A leucine lies amid a helical face of the target, with a small hydrophobic patch beside it and acidic side chains around it. The target is a CHP02436-containing protein from Gemmatimonadaceae, possibly a single domain of it, and the binder is a nanobody. All the structures and binding verdicts here come from computation, and none from experiment.

Target sequence: MATGDFRDLIVWQRSQELLREVYRLNRQLPPEERYEMGSQLRRAAGSVSSNIAEGHSSAYRKVFLAQLSSAHASLKEVDNHLISAVTVGHLYPEDVADALALSDEVSRMLRVMRRKLGG

Starting nanobody: QVQLQESGGGLVQAGDSLRLSCAASGRLPDVVLVGWFRQAPGKEREFVAGIFIRIGSIHYADFVKGRFTISRDNVKNTVYLQMNSLKPEDTAVYYCAALVTSRGSGRFRSQYYWGQGTQVTVSS

Here is the predicted structure of the unmutated complex.
């Protein structure tokens, strides 16, 4: 079973970096989008880290695995919103590059953790 | 480090087609987007088309929608730009570009790497 604080998890730390990058990008969106696309983007990014933290705190392997799967789903929502912002012309590709790279790092770590838990 | 080599440029008449190729060498697991920019005489370099590598999403500048198609050969690590119905206004040097991210000082930093460019000239 995992030990220690969820804050010691590298995947959680990277998900926090992603959250920071999402908030930075949100300030670049048109003001009206900050309550629409921006709200959805922020919620999805926050869900990544909260699912990791909640799952890590669980006593049950199946609950942890399910929470990591939810985190992965939220991460795909983040990817979608970032690409959508480029599609509709709110951001340029270079604006979202760092966030997409962080998302990819988190995704790879989640995949490893889920495999180790039988997923 | 990524190294990009364009080919396929040339002189054609309006209405003709050309296919540009961009071969990438050197392994860069941090490439976010590969695509094409162009620069006409006296103008700034502008985006033409690109592929987000990990997601596979394709984006085109408004001026080339419907006429140009970007594609990728996953085996050859090569990106193509099929340019149909060429116009004199498409005359430019076309650059292959890779948007690369890397960690430095505790955060990601992104920058474009550029090929040497290939001349496309469309006569009327």
């Amino acid at each position: 079973m995992a030990t220690g604080d969820f804050r010691d998890l590298i995947v959680w730390q990277r998900s926090q970096e992603l959250l920071r990058e999402v908030y930075r990008l949100n300030r670049q969106l048109p003001p009206e989008e900050r309550y629409e696309m921006g709200s959805q983007l922020r919620r999805a990014a926050g869900s990544v880290s909260s699912n990791i933290a909640e799952g890590h705190s669980s006593a049950y392997r199946k609950v942890f695995l399910a929470q990591l799967s939810s985190a992965h789903a939220s991460l795909k929502e983040v990817d979608n919103h970032l690409i959508s912002a480029v599609t509709v012309g709110h951001l340029y590709p270079e604006d979202v590059a760092d966030a997409l790279a962080l998302s990819d790092e988190v995704s790879r770590m989640l995949r490893v953790m889920r495999r180790k838990l039988g997923g | 480090q990524v190294q990009l080599q364009e080919s396929g440029g040339g002189l054609v008449q309006a209405g003709d087609s050309l296919r540009l190729s961009c071969a990438a060498s050197g392994r860069l697991p941090d490439v976010v987007l590969v695509g094409w920019f162009r620069q006409a005489p006296g103008k700034e370099r502008e985006f033409v088309a690109g592929i987000f590598i990990r997601i596979g999403s394709i984006h085109y500048a408004d001026f080339v929608k419907g006429r140009f198609t970007i594609s990728r050969d996953n085996v050859k690590n090569t990106v193509y730009l099929q340019m149909n119905s060429l116009k004199p206004e498409d005359t430019a040097v076309y650059y292959c570009a890779a948007l690369v991210t890397s960690r430095g000082s505790g955060r990601f930093r992104s920058q474009y790497y550029w090929g040497q460019g290939t001349q496309v000239t469309v006569s009327s």

Numbering runs sequentially along each chain, without an antibody scheme. The leucine is target L100, and the patch comprises I83, V86, P93 and V96. The nanobody's CDR2 covers this patch, CDR1 touches P93 and A97, and CDR3 reaches from target P93 to E105 and across to R14 and E17. Every substitution is in the binder, and each variant is compared with the reference, the best design so far.

Problem: What happens with F52W in CDR2 and F108Y in CDR3?

Solution: Predicted affinity is higher, and this variant becomes the reference. Binder W52 covers target I83, V86, P93, V96 and L100, as the phenylalanine did. Binder Y108 stays against target D98, A101 and L102 and adds a hydrogen bond to E105, which loses its salt bridge to binder R103. The larger ring, the new hydroxyl or both may be responsible.

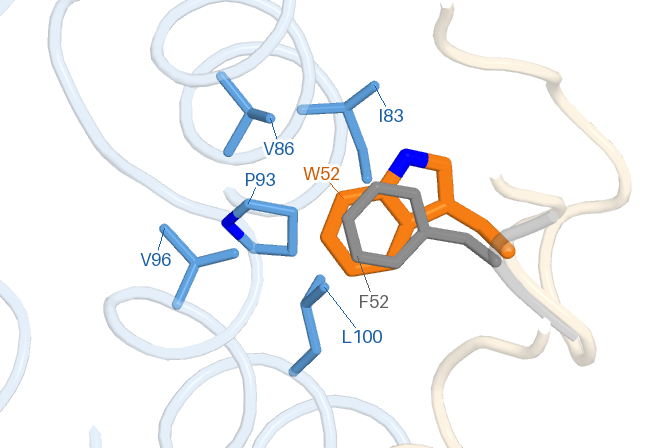
F52W beside target I83, V86, P93, V96 and L100, with the old side chain gray, the new one orange and target residues blue. Each close-up shows one of several predicted models, with close polar atoms joined by dashes; the text counts only contacts that most of the models share.

Problem: What if Y108F is paired with R109E in CDR3?

Solution: The pair is predicted to be deleterious. Binder F108 still rests on the target but cannot hydrogen-bond to E105, which regains its salt bridge with binder R103. Binder position 109 only grazes target D98 either way. The missing hydroxyl could explain the result, as could a new negative charge near an acidic surface.

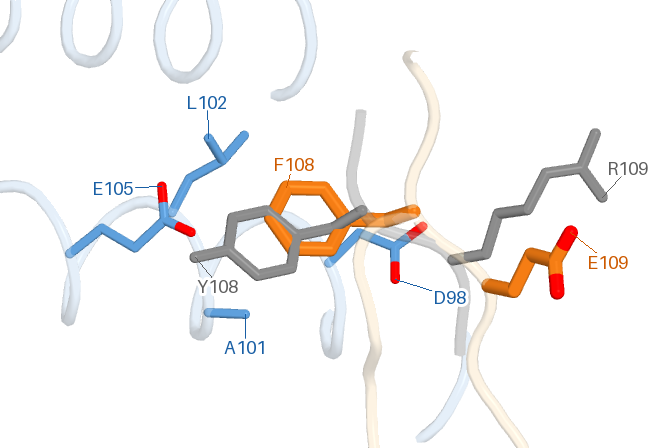
Y108F and R109E with target D98, A101, L102 and E105.

Problem: How does R54K, in CDR2, fare?

Solution: It brings a predicted loss. Binder R54 lies against target D104 and forms a salt bridge with it, despite the like charge of target R108 nearby. Lysine hardly reaches D104. Since the charge is unchanged, arginine's reach and broad, hydrogen-bonding tip probably matter.

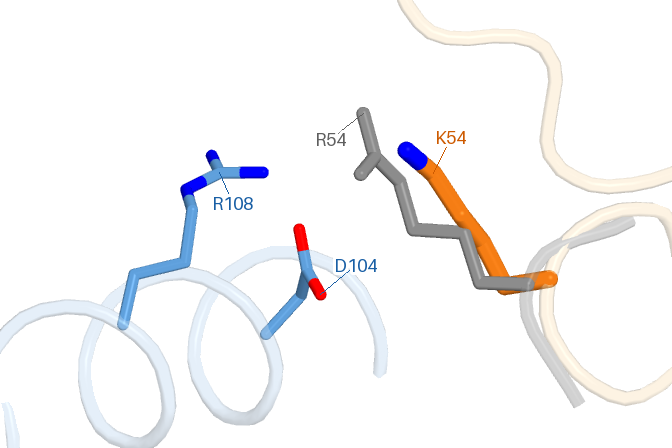
R54K with target D104 and R108.

Problem: What follows from R103Y and Y112R, both in CDR3?

Solution: Predicted affinity is much lower, and no reliable binding mode emerges. In the reference, binder R103 lies against target R14 and pairs with E17, while binder Y112 touches and hydrogen-bonds to target E94. Tyrosine cannot make that salt bridge, but either substitution could be the cause.

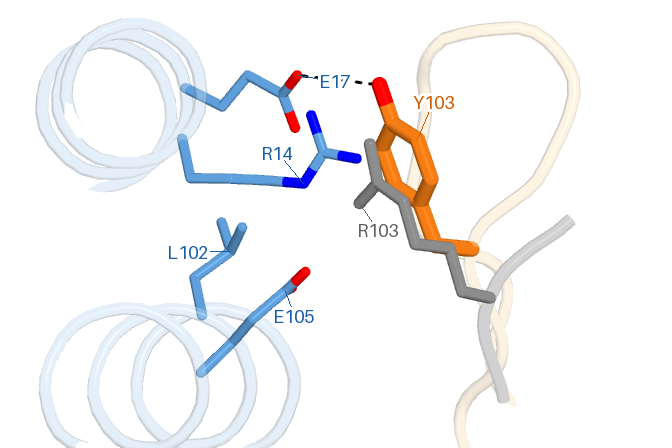
R103Y with target R14, E17, L102 and E105.

Problem: What does I55F do in CDR2?

Solution: It gives a large predicted gain and makes the new reference. Where the isoleucine touches only target I83, binder F55 also spreads onto D79 and L100. Its neighbor, binder R54, gains a hydrogen bond to the backbone of target L100. The ring seems to fill spare room beside the hydrophobic patch, and may help seat the arginine.

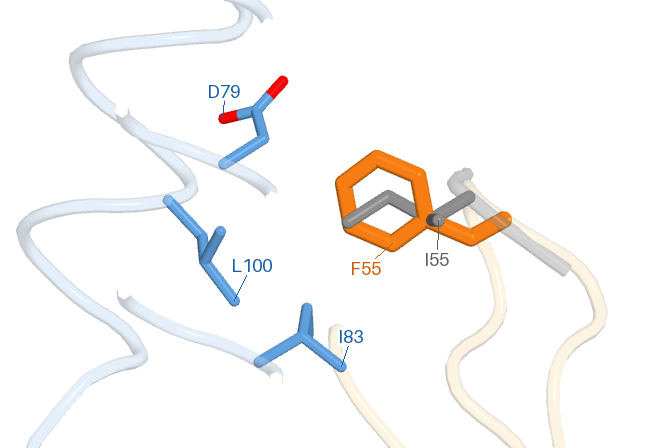
I55F with target D79, I83 and L100.

Problem: How do T101L and R109N affect CDR3?

Solution: Together they are predicted to be highly damaging. Binder L101 adds target A97 to the threonine's contact with A101, and binder N109 remains at the fringe of target D98. However, binder V32 leaves target A97, and binder W52 leaves I83 and V86. The bulkier leucine may push neighboring loops off the surface, though its effect is not isolated.

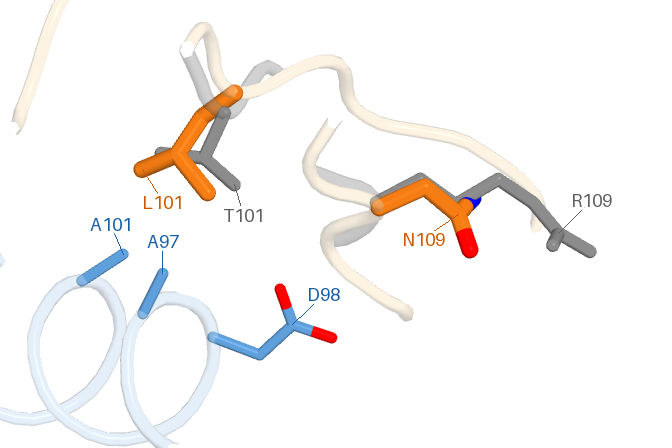
T101L and R109N with target A97, D98 and A101.

Problem: What about S110D with Y112P, further along CDR3?

Solution: A large predicted loss follows, with no trustworthy placement of the nanobody. In the reference, the backbone of binder S110 hydrogen-bonds to target D98, and binder Y112 bonds to E94. Aspartate would bring negative charge toward these acids, while proline removes the hydroxyl and constrains the loop. Either could disrupt the fit.

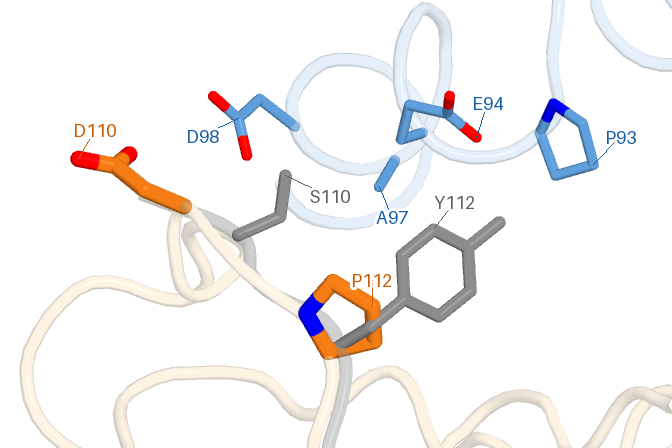
S110D and Y112P, laid onto the earlier design's pose, with target P93, E94, A97 and D98.

Problem: What if R103Y is combined with Y112F?

Solution: This is predicted to be strongly deleterious, and the model cannot settle on a complex. Binder F112 keeps a ring but lacks the hydroxyl that bonds to target E94, and binder Y103 lacks the charge that pairs with target E17. R103Y is common to this variant and the earlier one with Y112R, which makes it a suspect without proving the case.

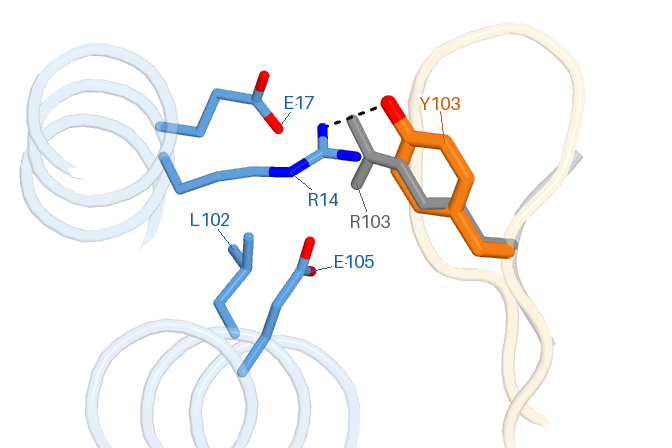
R103Y with target R14, E17, L102 and E105.

Problem: Where do R54Y in CDR2 and L99I in CDR3 lead?

Solution: Predicted affinity falls sharply, and the binding mode is uncertain. In this reference, binder R54 forms salt bridges with target D79 and D104 and bonds to the L100 backbone, a network that neutral tyrosine cannot reproduce. Binder L99 rests on target P93, E94 and A97, where isoleucine's different branching may also fit poorly.

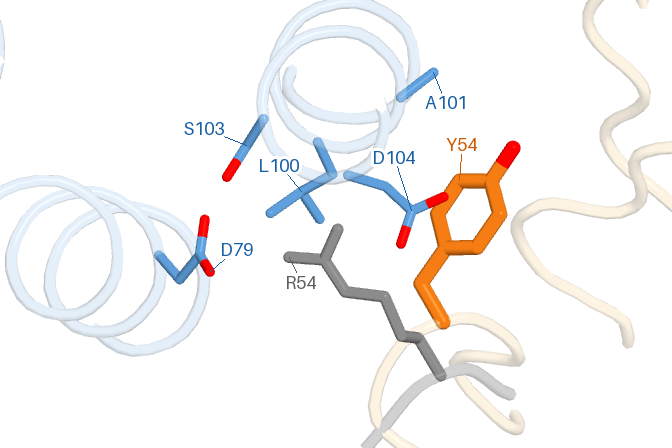
R54Y with target D79, L100, A101, S103 and D104.

Problem: What is the effect of R54Q with Y108W?

Solution: The predicted loss is large. Binder W108 preserves the tyrosine's contacts, including the hydrogen bond to target E105, and binder R103 regains its salt bridge there. Binder Q54, however, replaces the arginine's network with only a hydrogen bond to target D104. Binder V32 and W52 also slip off target A97 and V86, respectively. The lost salt bridges are the likelier cause, although the larger ring may contribute.

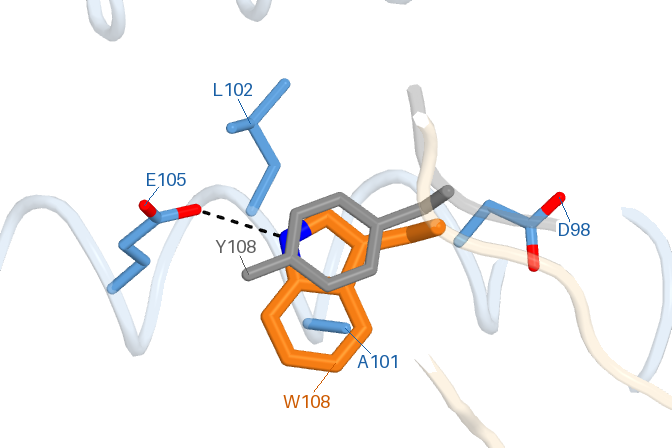
Y108W with target D98, A101, L102 and E105.

Problem: What comes of V32I in CDR1 and T101S in CDR3?

Solution: The combination is predicted to be advantageous and becomes the reference. Binder I32 extends the valine's contact with target A97 to L100 and A101. Binder S101 gives up the threonine's contact with target A101, touches A97 and hydrogen-bonds to D98. One side chain may take up space that the other vacates, so the credit goes to the pair.

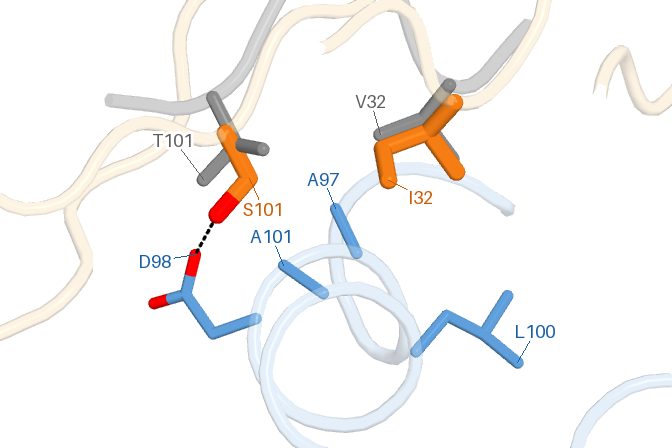
V32I and T101S with target A97, D98, L100 and A101.

Problem: How does CDR2 respond to R54Y and H59D?

Solution: The variant has a much lower predicted affinity. Binder Y54 still touches target D104, but the salt bridges and the backbone hydrogen bond are gone. Binder D59 hydrogen-bonds to target T87 while giving up the histidine's contact with V86. Both substitutions make the loop less positive against an acidic face, which plausibly hurts.

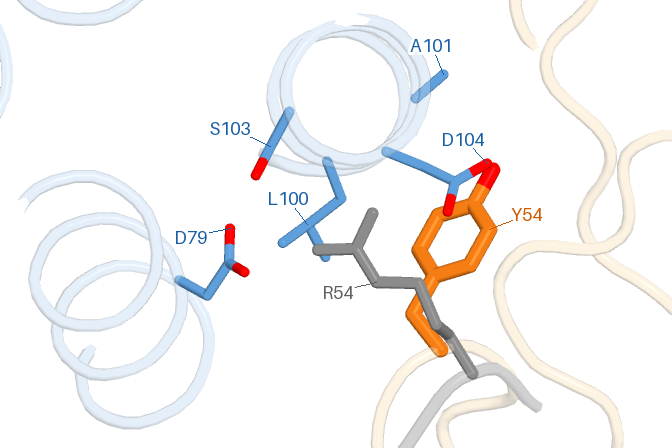
R54Y with target D79, L100, A101, S103 and D104.

Problem: What does V34F do in CDR1?

Solution: It is predicted to be roughly neutral, and the reference stays. Neither valine nor phenylalanine at binder position 34 makes lasting contact with the target, so the added bulk apparently has nothing there to engage.

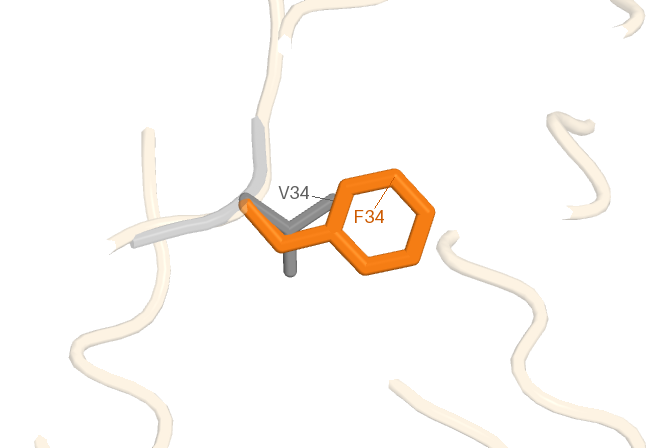
V34F, with no target residue close enough to be drawn.

Problem: What happens with L99G in CDR3?

Solution: This substitution alone is predicted to be very damaging, leaving no dependable model of the complex. Glycine removes the side chain that binder L99 lays over target P93, E94 and A97. It probably leaves a gap, and may also loosen the loop.

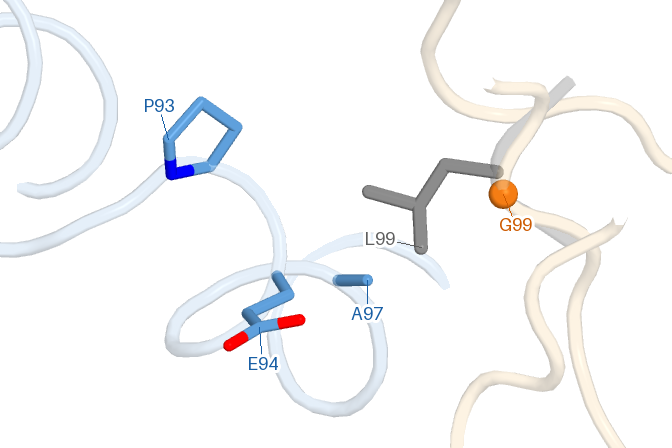
L99G with target P93, E94 and A97.

Problem: How does W52V fare alongside R103Q?

Solution: Predicted affinity drops steeply, and the nanobody finds no convincing position. Valine is probably too small to span target I83, V86, P93, V96 and L100 as binder W52 does. Glutamine at binder position 103 cannot form the salt bridge to target E17. Their separate costs are unknown.

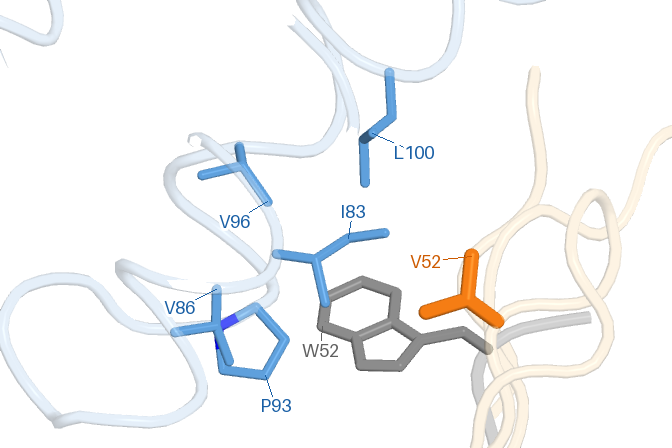
W52V with target I83, V86, P93, V96 and L100.

Problem: What if H59G accompanies Y112R?

Solution: The result is a large predicted loss. Binder R112 trades the tyrosine's packing and hydrogen bond for a salt bridge to target E94. Binder G59 loses the histidine's hold on target V86 and T87. Meanwhile, binder R54 parts from target D79 and nears the positive target R108. The new salt bridge apparently cannot make up for these changes.

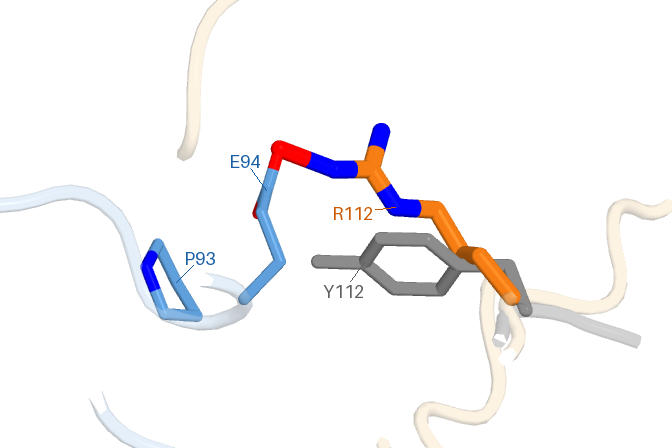
Y112R with target P93 and E94.

Problem: What do F55K and S101V do together?

Solution: They are predicted to be severely deleterious. Binder K55 keeps target I83 but loses D79 and L100, forming no salt bridge despite the nearby acid. Binder V101 touches target A97 and A101 but cannot hydrogen-bond to D98. Binder I32 loses those alanines, and binder S110 loses its backbone bond to target D98. As with leucine, a nonpolar side chain larger than serine at binder position 101 may crowd its neighbors, though losing the ring could matter as much.

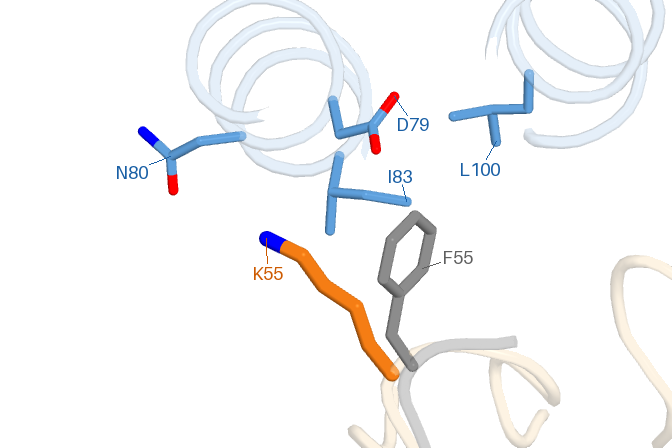
F55K with target D79, N80, I83 and L100.

Problem: What is the outcome of L33I in CDR1 with W52S in CDR2?

Solution: Predicted affinity is far lower, with no credible docking arrangement. Binder L33 touches target P93 in the reference, and isoleucine changes its shape. Small, polar serine would leave exposed much of the patch that binder W52 covers, which seems the greater cost, although the substitutions are not separated.

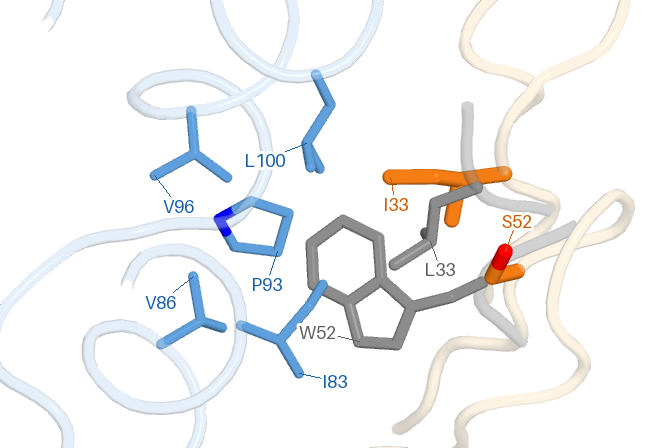
W52S and L33I, laid onto the earlier design's pose, with target I83, V86, P93, V96 and L100.

The best design overall carries V32I, F52W, I55F, T101S and F108Y. Its interface is modelled with confidence, and its predicted affinity is much higher than that of the starting nanobody.

Final nanobody: QVQLQESGGGLVQAGDSLRLSCAASGRLPDVILVGWFRQAPGKEREFVAGIWIRFGSIHYADFVKGRFTISRDNVKNTVYLQMNSLKPEDTAVYYCAALVSSRGSGRYRSQYYWGQGTQVTVSS

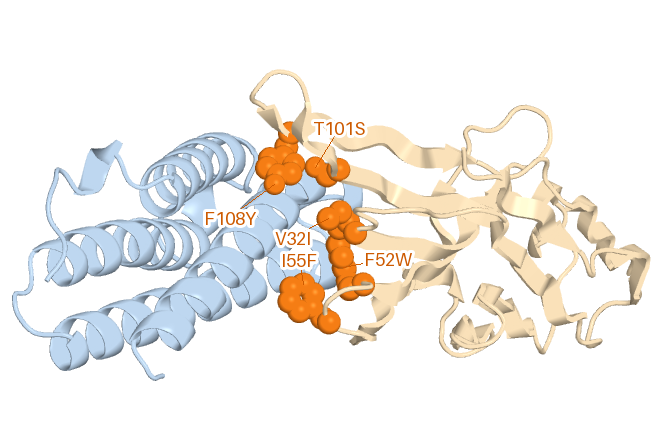
The whole final complex, with the target pale blue, the binder pale orange and the side chains that differ from the start as orange spheres.

The predictions favor a binder that covers this target's hydrophobic center and meets the surrounding acids with well-placed polar groups. The center takes large aromatics, with binder W52 over target I83, V86, P93, V96 and L100, and binder F55 over D79, I83 and L100. Binder L99 supplies aliphatic packing at target P93 and A97, and binder I32 does so from A97 to A101, paired with a small serine at binder position 101 that bonds to target D98.

At the rim, the predictions favor arginine at binder position 54 for target D79 and D104, where even lysine falls short. With support only from combined substitutions, they also favor binder R103 for target E17, tyrosines at binder positions 108 and 112 for target E105 and E94, and binder H59 against target V86 and T87. They argue against shrinking the central hydrophobic side chains, crowding binder position 101, replacing the interface arginines or adding acids opposite this already acidic face.